Researcher: The target is a DUF6594 domain-containing protein from Hypocreales, and the site spans helices and neighbouring loops.

Target sequence: MDVENGTGREGFPRLARRMAETPDYETFVFRKFDRLSARNLLHLESKLAYLEWQLDKADEQAAASPDNETLRSLRVWEAFEENSKHAGRLEQTRMKIAEDIRETLKEYRKICCIVS

Starting nanobody: QVQLQESGGGLVQAGGSLRLSCAASGSYDGESPLTWYRQAPGKQREWVATMFDNGLLSYASSVEGRFTLSRDNAKNTVYLQMNSLKPEDTAVYYCNLSTRRTDYWGQGTQVTVSS

In silico complex, binder last:
Amino acid sequence: MDVENGTGREGFPRLARRMAETPDYETFVFRKFDRLSARNLLHLESKLAYLEWQLDKADEQAAASPDNETLRSLRVWEAFEENSKHAGRLEQTRMKIAEDIRETLKEYRKICCIVS
Amino acid sequence: QVQLQESGGGLVQAGGSLRLSCAASGSYDGESPLTWYRQAPGKQREWVATMFDNGLLSYASSVEGRFTLSRDNAKNTVYLQMNSLKPEDTAVYYCNLSTRRTDYWGQGTQVTVSS
Repeated sequence: MDVENGTGREGFPRLARRMAETPDYETFVFRKFDRLSARNLLHLESKLAYLEWQLDKADEQAAASPDNETLRSLRVWEAFEENSKHAGRLEQTRMKIAEDIRETLKEYRKICCIVS
Repeated sequence: QVQLQESGGGLVQAGGSLRLSCAASGSYDGESPLTWYRQAPGKQREWVATMFDNGLLSYASSVEGRFTLSRDNAKNTVYLQMNSLKPEDTAVYYCNLSTRRTDYWGQGTQVTVSS
């Protein structure tokens, strides 16, 4: 037999405790946006796959280049960074793609941290 | 399907100019990178220049400043303007359109630079 009911003085303190321990509107709001978060993750994964393909193609071009600095930029960061500062060099395009990848990964990790 | 047709090659004296064309037809989306390669007899194919789908243009250092890429969107044609040509520019020039599914290649156009 249940000893206590929800009325009187024991009722309100117990009810207030249950309300404080119940999933609040913030948890409900997180569930409300779960579909948007999943969609954003899928879009970001698709963008990353495309950027990866683009970088792979630029790397193939670099590997077929007759230019020693372009070949060195495939192996040495300092060469890659310095050469990327010059318009018309393949390293500039490769660096911009790499920067787009980094920015896209930042957005991706933000969503993963929220969901986890 | 995409088909690429190259034109504009020929014989020119050193210091002269040629303009190569790569016309794309078929299901071309206009957003895939278009690349020029060249291959001289007995040598490996080498990269020359690329027009990326984000609008960036890249050139091998041996041609930078002498070669210029441009596009006519109405004709789905990419041009390679080659100025100050040197005998070492002599090669068959190929255009390549790379997609995520497959690569398309033109037939090649011969460029010969005499001294």

Modeller: Every structure and binding outcome here is computed rather than measured. Numbering is sequential along each chain, with no antibody scheme.

Researcher: What does p.Gly30Ser + p.Ser98Ala do to the nanobody?

Modeller: Gly30 in CDR1 has no stable contact, while Ser98 in CDR3 rests against target Lys57. Computed binding goes up, making this the working design. Ala98 meets target Trp53 and Lys57, whose nonpolar parts may prefer a methyl group. Ser30 stays unengaged, though neither mutation is isolated.

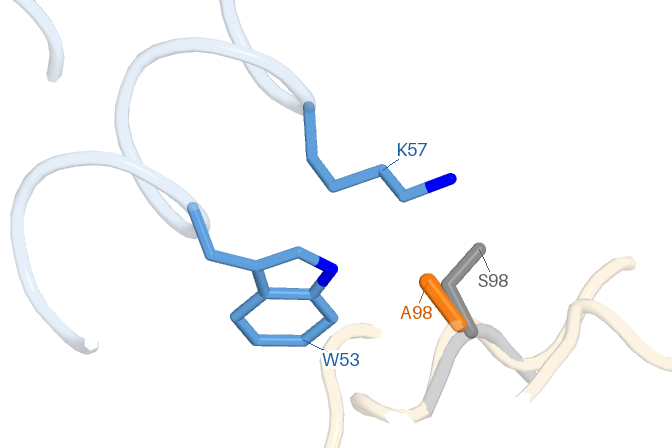
The p.Ser98Ala mutation, old side chain gray and new orange, with target Trp53 and Lys57 in blue. Throughout, dashed lines are the polar contacts of just the one model drawn; the text counts only contacts that most of the models share.

Researcher: And p.Phe52Asn + p.Asp103Ser?

Modeller: Phe52 in CDR2 covers target Ala58, Leu90 and Thr93. Asp103 in CDR3 forms a salt bridge with target Lys57, near the like-charged Glu60. This candidate is a poorer predicted binder. Asn52 only grazes target Thr93 and Ser103 disengages, so lost packing and charge pairing may both matter.

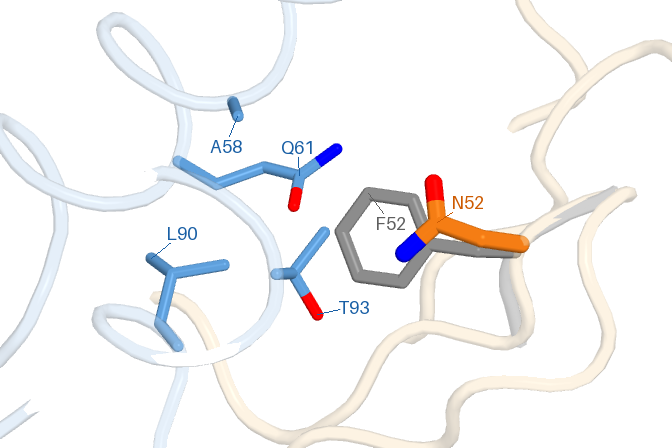
The p.Phe52Asn mutation with target Ala58, Leu90 and Thr93.

Researcher: What about p.Tyr59Leu + p.Thr99Ala?

Modeller: Tyr59 in CDR2 bonds backbone to backbone with target Gly88, and Thr99 in CDR3 brushes target Trp53. The pair is expected to hurt. Both contacts persist, leaving the decline unexplained.

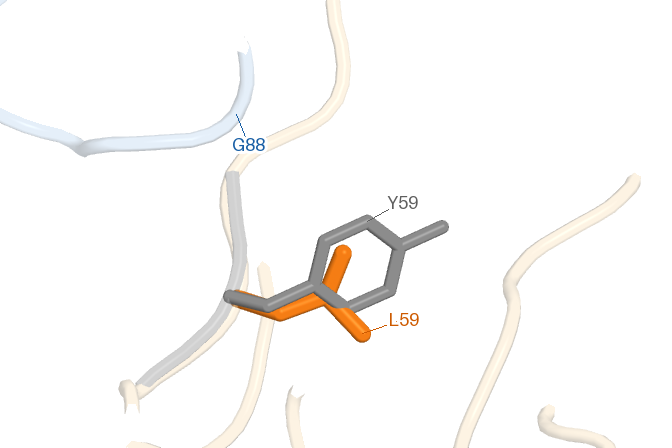
The p.Tyr59Leu mutation beside target Gly88.

Researcher: How does p.Thr50Ser + p.Asp53Ile fare?

Modeller: In CDR2, Thr50 packs and hydrogen-bonds with target Gln61, while Asp53 hydrogen-bonds to target Tyr50 and Gln54. Computed binding is about level, so the working design stays. Ser50 keeps its bond and Ile53 substitutes packing. A new bond from framework Trp47 to target Gln61 may offset the losses.

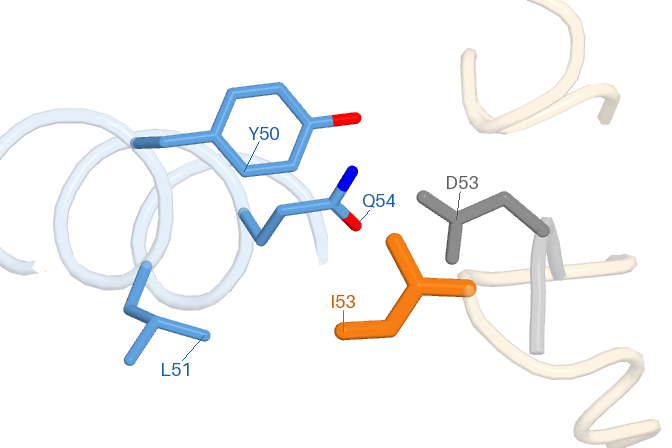
The p.Asp53Ile mutation with target Tyr50 and Gln54.

Researcher: And p.Pro33Leu + p.Leu56Glu?

Modeller: Pro33 in CDR1 touches target Trp53, and Leu56 in CDR2 lies against target Thr93 and Lys96. This pair is predicted to improve binding and is kept. Leu33 additionally reaches target Lys57, while Glu56 hydrogen-bonds to target Thr93 and pairs with Lys96. Longer reach or complementary charge could be responsible.

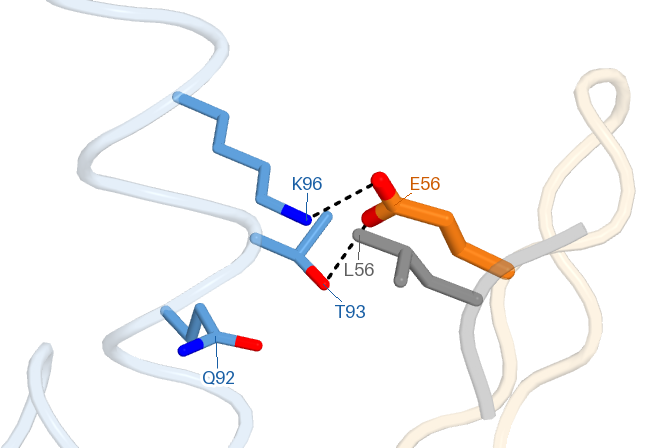
The p.Leu56Glu mutation with target Thr93 and Lys96.

Researcher: What happens with p.Thr50Val + p.Ser58Tyr?

Modeller: Thr50 bonds to target Gln61, while Ser58 in CDR2 touches target Leu90 and bonds to Thr93. Computed binding goes down sharply. No reliable pose emerges, so a lost hydroxyl at 50 and crowding at 58 are only possible explanations.

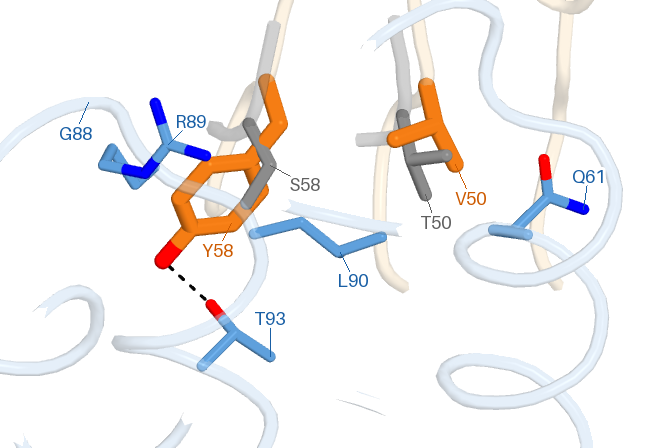
The p.Thr50Val + p.Ser58Tyr mutations with target Gln61, Leu90 and Thr93.

Researcher: And p.Ser58Ile + p.Asp103Asn?

Modeller: Ser58 bonds to target Thr93, and Asp103 pairs with target Lys57. The mutations are predicted to impair binding. Ile58 lies against target Gly88 and Leu90 without that bond, and neutral Asn103 hardly reaches the lysine. Binder Thr35 and Tyr59 lose hydrogen bonds and Glu56 its salt bridge, suggesting a disrupted polar network.

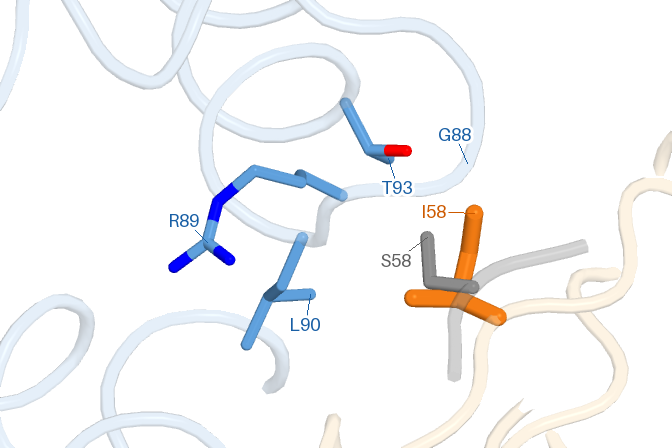
The p.Ser58Ile mutation with target Gly88, Leu90 and Thr93.

Researcher: What of p.Ser58Met + p.Ala98Ser?

Modeller: Ser58 contacts target Leu90 and Thr93, and Ala98 touches target Lys57. Computed binding goes down. Ser98 keeps its contact, while Met58 spreads over target Gly88, Arg89 and Leu90. That apparently cannot repay the hydrogen bonds lost at binder positions 58 and 35, or Phe52's reduced packing.

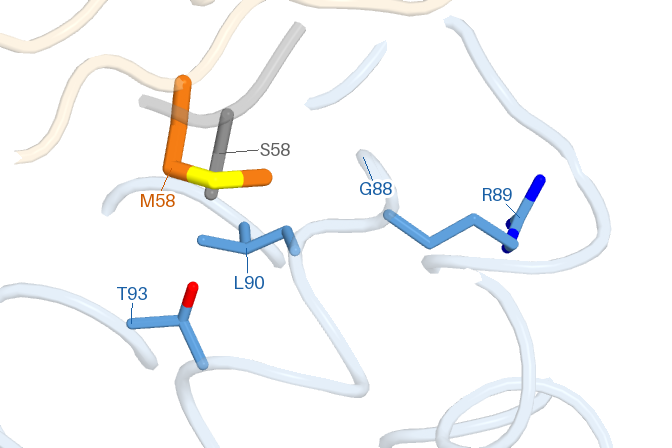
The p.Ser58Met mutation with target Gly88, Arg89 and Leu90.

Researcher: How about p.Thr50Tyr + p.Arg100Asp?

Modeller: Thr50 engages target Gln61, and Arg100 in CDR3 leans on target Trp53. This is a far poorer predicted binder, without a trustworthy pose. Tyrosine may be too bulky, though the charge reversal could also contribute.

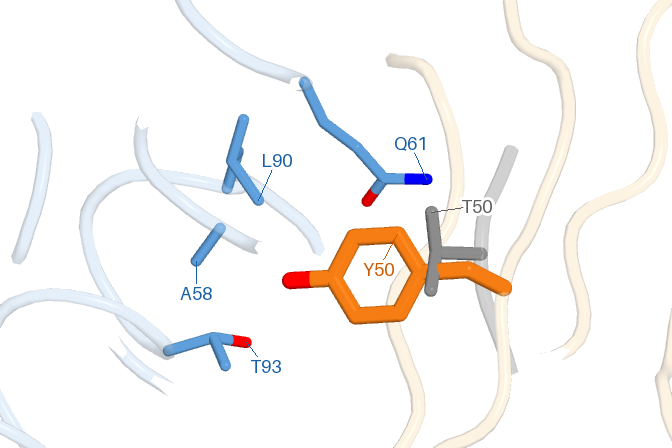
The p.Thr50Tyr mutation with target Ala58, Gln61 and Leu90.

Researcher: And p.Leu33Met + p.Glu56Leu?

Modeller: Leu33 touches target Trp53 and Lys57, while Glu56 bonds with target Thr93 and Lys96. The pair is expected to help and joins the working design. Flexible Met33 adds target Gln54, and Leu56 rests on target Thr93 without the salt bridge. With Leu56 restored, the net gain over the first candidate belongs to Met33, probably through broader packing.

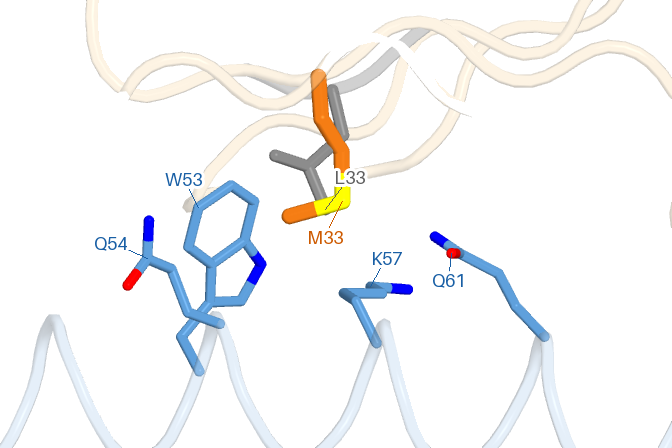
The p.Leu33Met mutation with target Trp53, Gln54 and Lys57.

Researcher: What does p.Ser32Glu + p.Phe52Tyr do?

Modeller: Ser32 in CDR1 skims target Trp53, and Phe52 covers target Ala58, Leu90 and Thr93. Computed binding goes down. Glu32 remains peripheral. Tyr52 retains packing only on target Thr93 and bonds to target Gln61, which binder Thr35 releases. The added hydroxyl may compete for that glutamine.

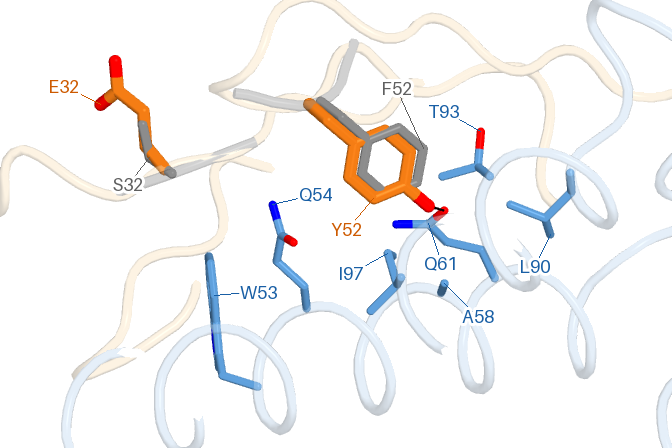
The p.Ser32Glu + p.Phe52Tyr mutations with target Trp53, Gln61 and Thr93.

Researcher: And p.Asp53Leu + p.Leu56Tyr?

Modeller: Asp53 bonds to target Tyr50 and Gln54, and Leu56 touches target Thr93. This candidate is a poorer predicted binder. Leu53 meets target Trp53 and Gln54, and Tyr56 adds target Lys96. Losing the aspartate's bonds and framework contacts with target Ser65 and Pro66 probably outweighs this.

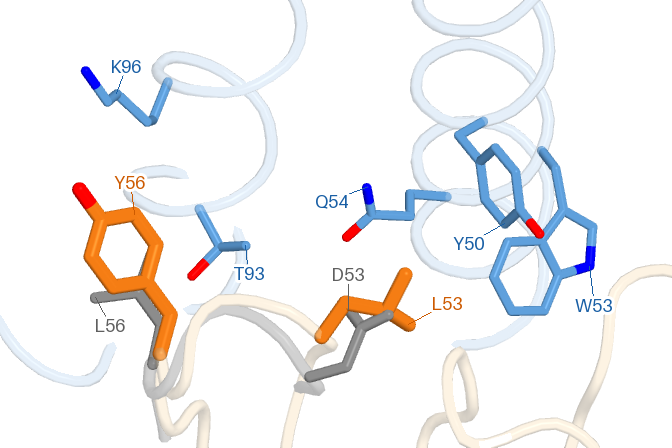
The p.Asp53Leu + p.Leu56Tyr mutations with target Gln54, Thr93 and Lys96.

Researcher: What about p.Tyr59Asp + p.Arg100Pro?

Modeller: Tyr59 bonds to target Gly88, and Arg100 now spans target Tyr50 and Trp53. These mutations are expected to hurt. Asp59 preserves the backbone bond, but neither Pro100 nor binder Asp53 packs against target Tyr50, a plausible cost.

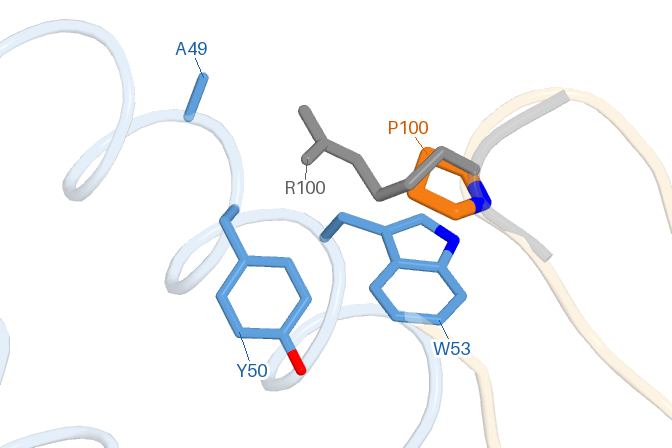
The p.Arg100Pro mutation with target Tyr50 and Trp53.

Researcher: How does p.Met33Pro + p.Asn54Glu fare?

Modeller: Met33 spans target Trp53, Gln54 and Lys57, while Asn54 in CDR2 grazes target Gln54. Computed binding goes down. Pro33 reaches only the tryptophan and Glu54 finds no lasting partner, consistent with reach mattering at 33.

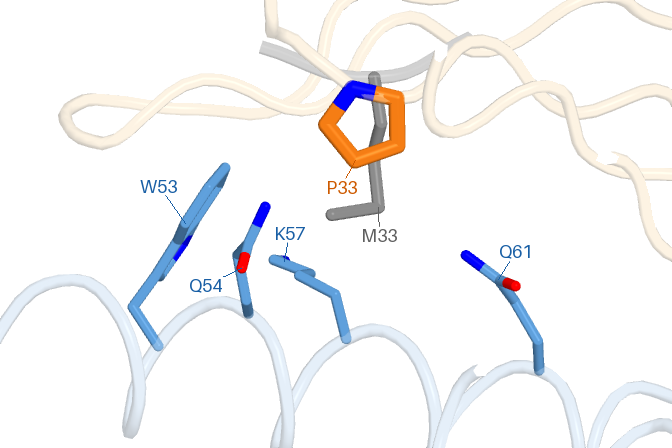
The p.Met33Pro mutation with target Trp53, Gln54 and Lys57.

Researcher: And p.Phe52Tyr + p.Asp103Ser?

Modeller: Phe52 sits on target Ala58, Leu90 and Thr93, and Asp103 pairs with target Lys57. The combination is predicted to impair binding. Tyr52 again takes target Gln61 from binder Thr35, and Ser103 forfeits the salt bridge. Either could explain it.

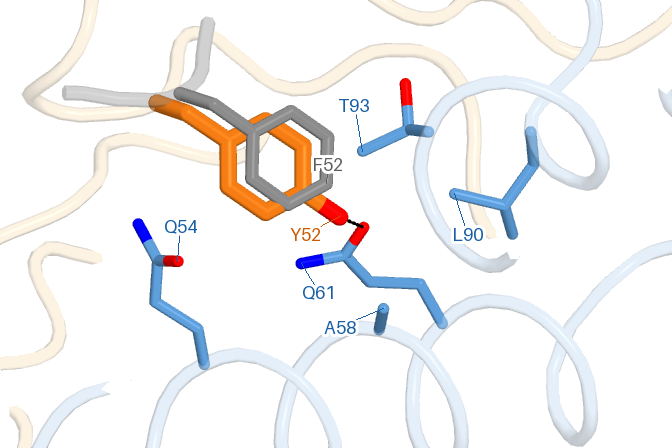
The p.Phe52Tyr mutation with target Gln61, Leu90 and Thr93.

Researcher: What happens with p.Ala98Ile + p.Arg100Lys?

Modeller: Ala98 touches target Lys57, and Arg100 covers target Tyr50 and Trp53. The result is a poorer predicted binder. Ile98 adds the tryptophan, but Lys100 loses the tyrosine. Binder Asp103's salt bridge and Thr99's backbone bond to target Trp53 also disappear, perhaps because extra bulk shifts CDR3.

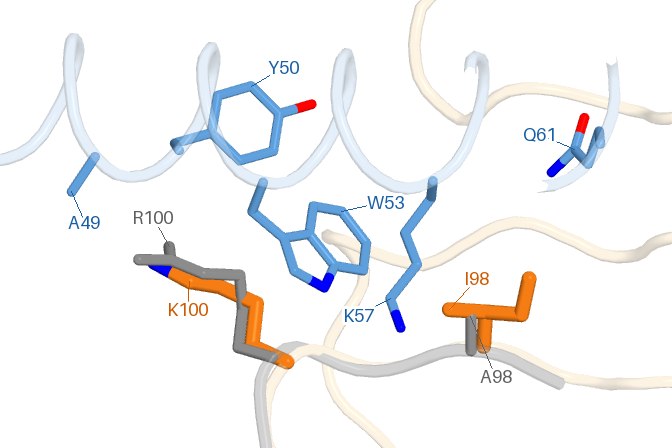
The p.Ala98Ile + p.Arg100Lys mutations with target Tyr50, Trp53 and Lys57.

Researcher: And p.Asn54Gly + p.Ala98Phe?

Modeller: Asn54 brushes target Gln54, and Ala98 meets target Lys57. The pair is expected to hurt. Phe98 gains no partner, Gly54 has none, and binder Asp53, Trp47 and Leu56 lose contacts. A looser CDR2 or crowding at 98 might be why.

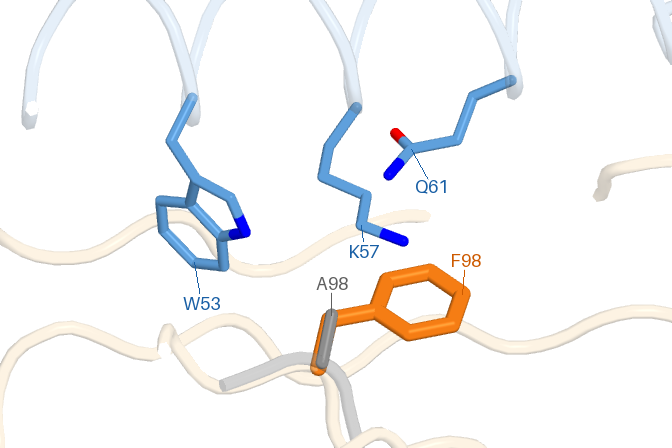
The p.Ala98Phe mutation with target Trp53 and Lys57.

Researcher: What about p.Asp53Tyr + p.Asn54Tyr?

Modeller: Asp53 bonds to target Tyr50 and Gln54, and Asn54 skims the latter. Computed binding goes down steeply. Tyr53 packs against both but has only a backbone bond to the glutamine, while Tyr54 grazes target Lys47 and Asp100. Binder Thr99 loses its backbone bond. Adjacent rings may fit poorly, though the contacts hardly explain so large a drop.

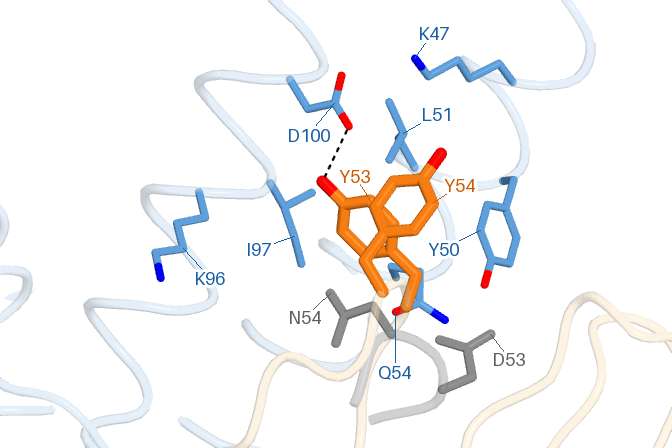
The p.Asp53Tyr + p.Asn54Tyr mutations with target Lys47, Tyr50, Gln54 and Asp100.

Researcher: Which design comes out best?

Modeller: The one carrying p.Gly30Ser + p.Pro33Met + p.Ser98Ala. It is a far better predicted binder than the start, with a confidently modelled interface.

Its sequence: QVQLQESGGGLVQAGGSLRLSCAASGSYDSESMLTWYRQAPGKQREWVATMFDNGLLSYASSVEGRFTLSRDNAKNTVYLQMNSLKPEDTAVYYCNLATRRTDYWGQGTQVTVSS

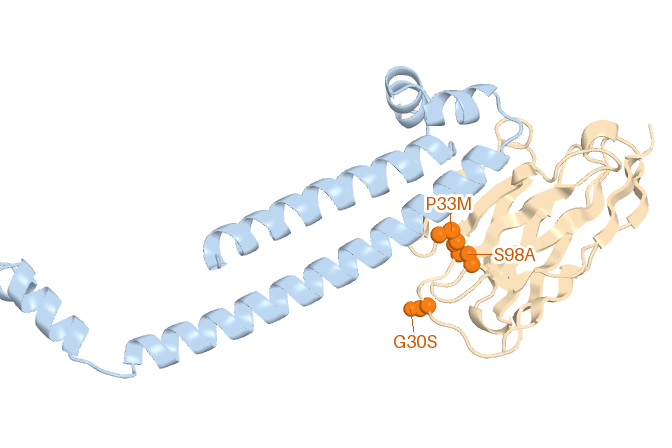
The final complex, target pale blue and binder pale orange, with side chains that differ from the start as orange spheres.

Researcher: So what does this target want?

Modeller: The predictions favor a long, flexible, nonpolar side chain at binder position 33, across target Trp53, Gln54 and Lys57. Other preferences are less certain because mutations come in pairs. In CDR3 they point to small Ala98, Arg100 over target Tyr50 and Trp53, and acidic Asp103 opposite target Lys57.

They also favor Phe52 on target Ala58, Leu90 and Thr93, with small hydroxyl-bearing residues at 35 and 50 for target Gln61 and at 58 for target Thr93. Asp53 suits target Tyr50 and Gln54, although isoleucine is tolerated alongside Ser50. Framework Trp47 and Tyr59's backbone hold the target near Ala64 and Gly88, respectively.

The predictions argue against bulk at binder positions 50, 58 and 98, tyrosine or asparagine at 52, paired tyrosines at 53 and 54, and removing the charge at 103.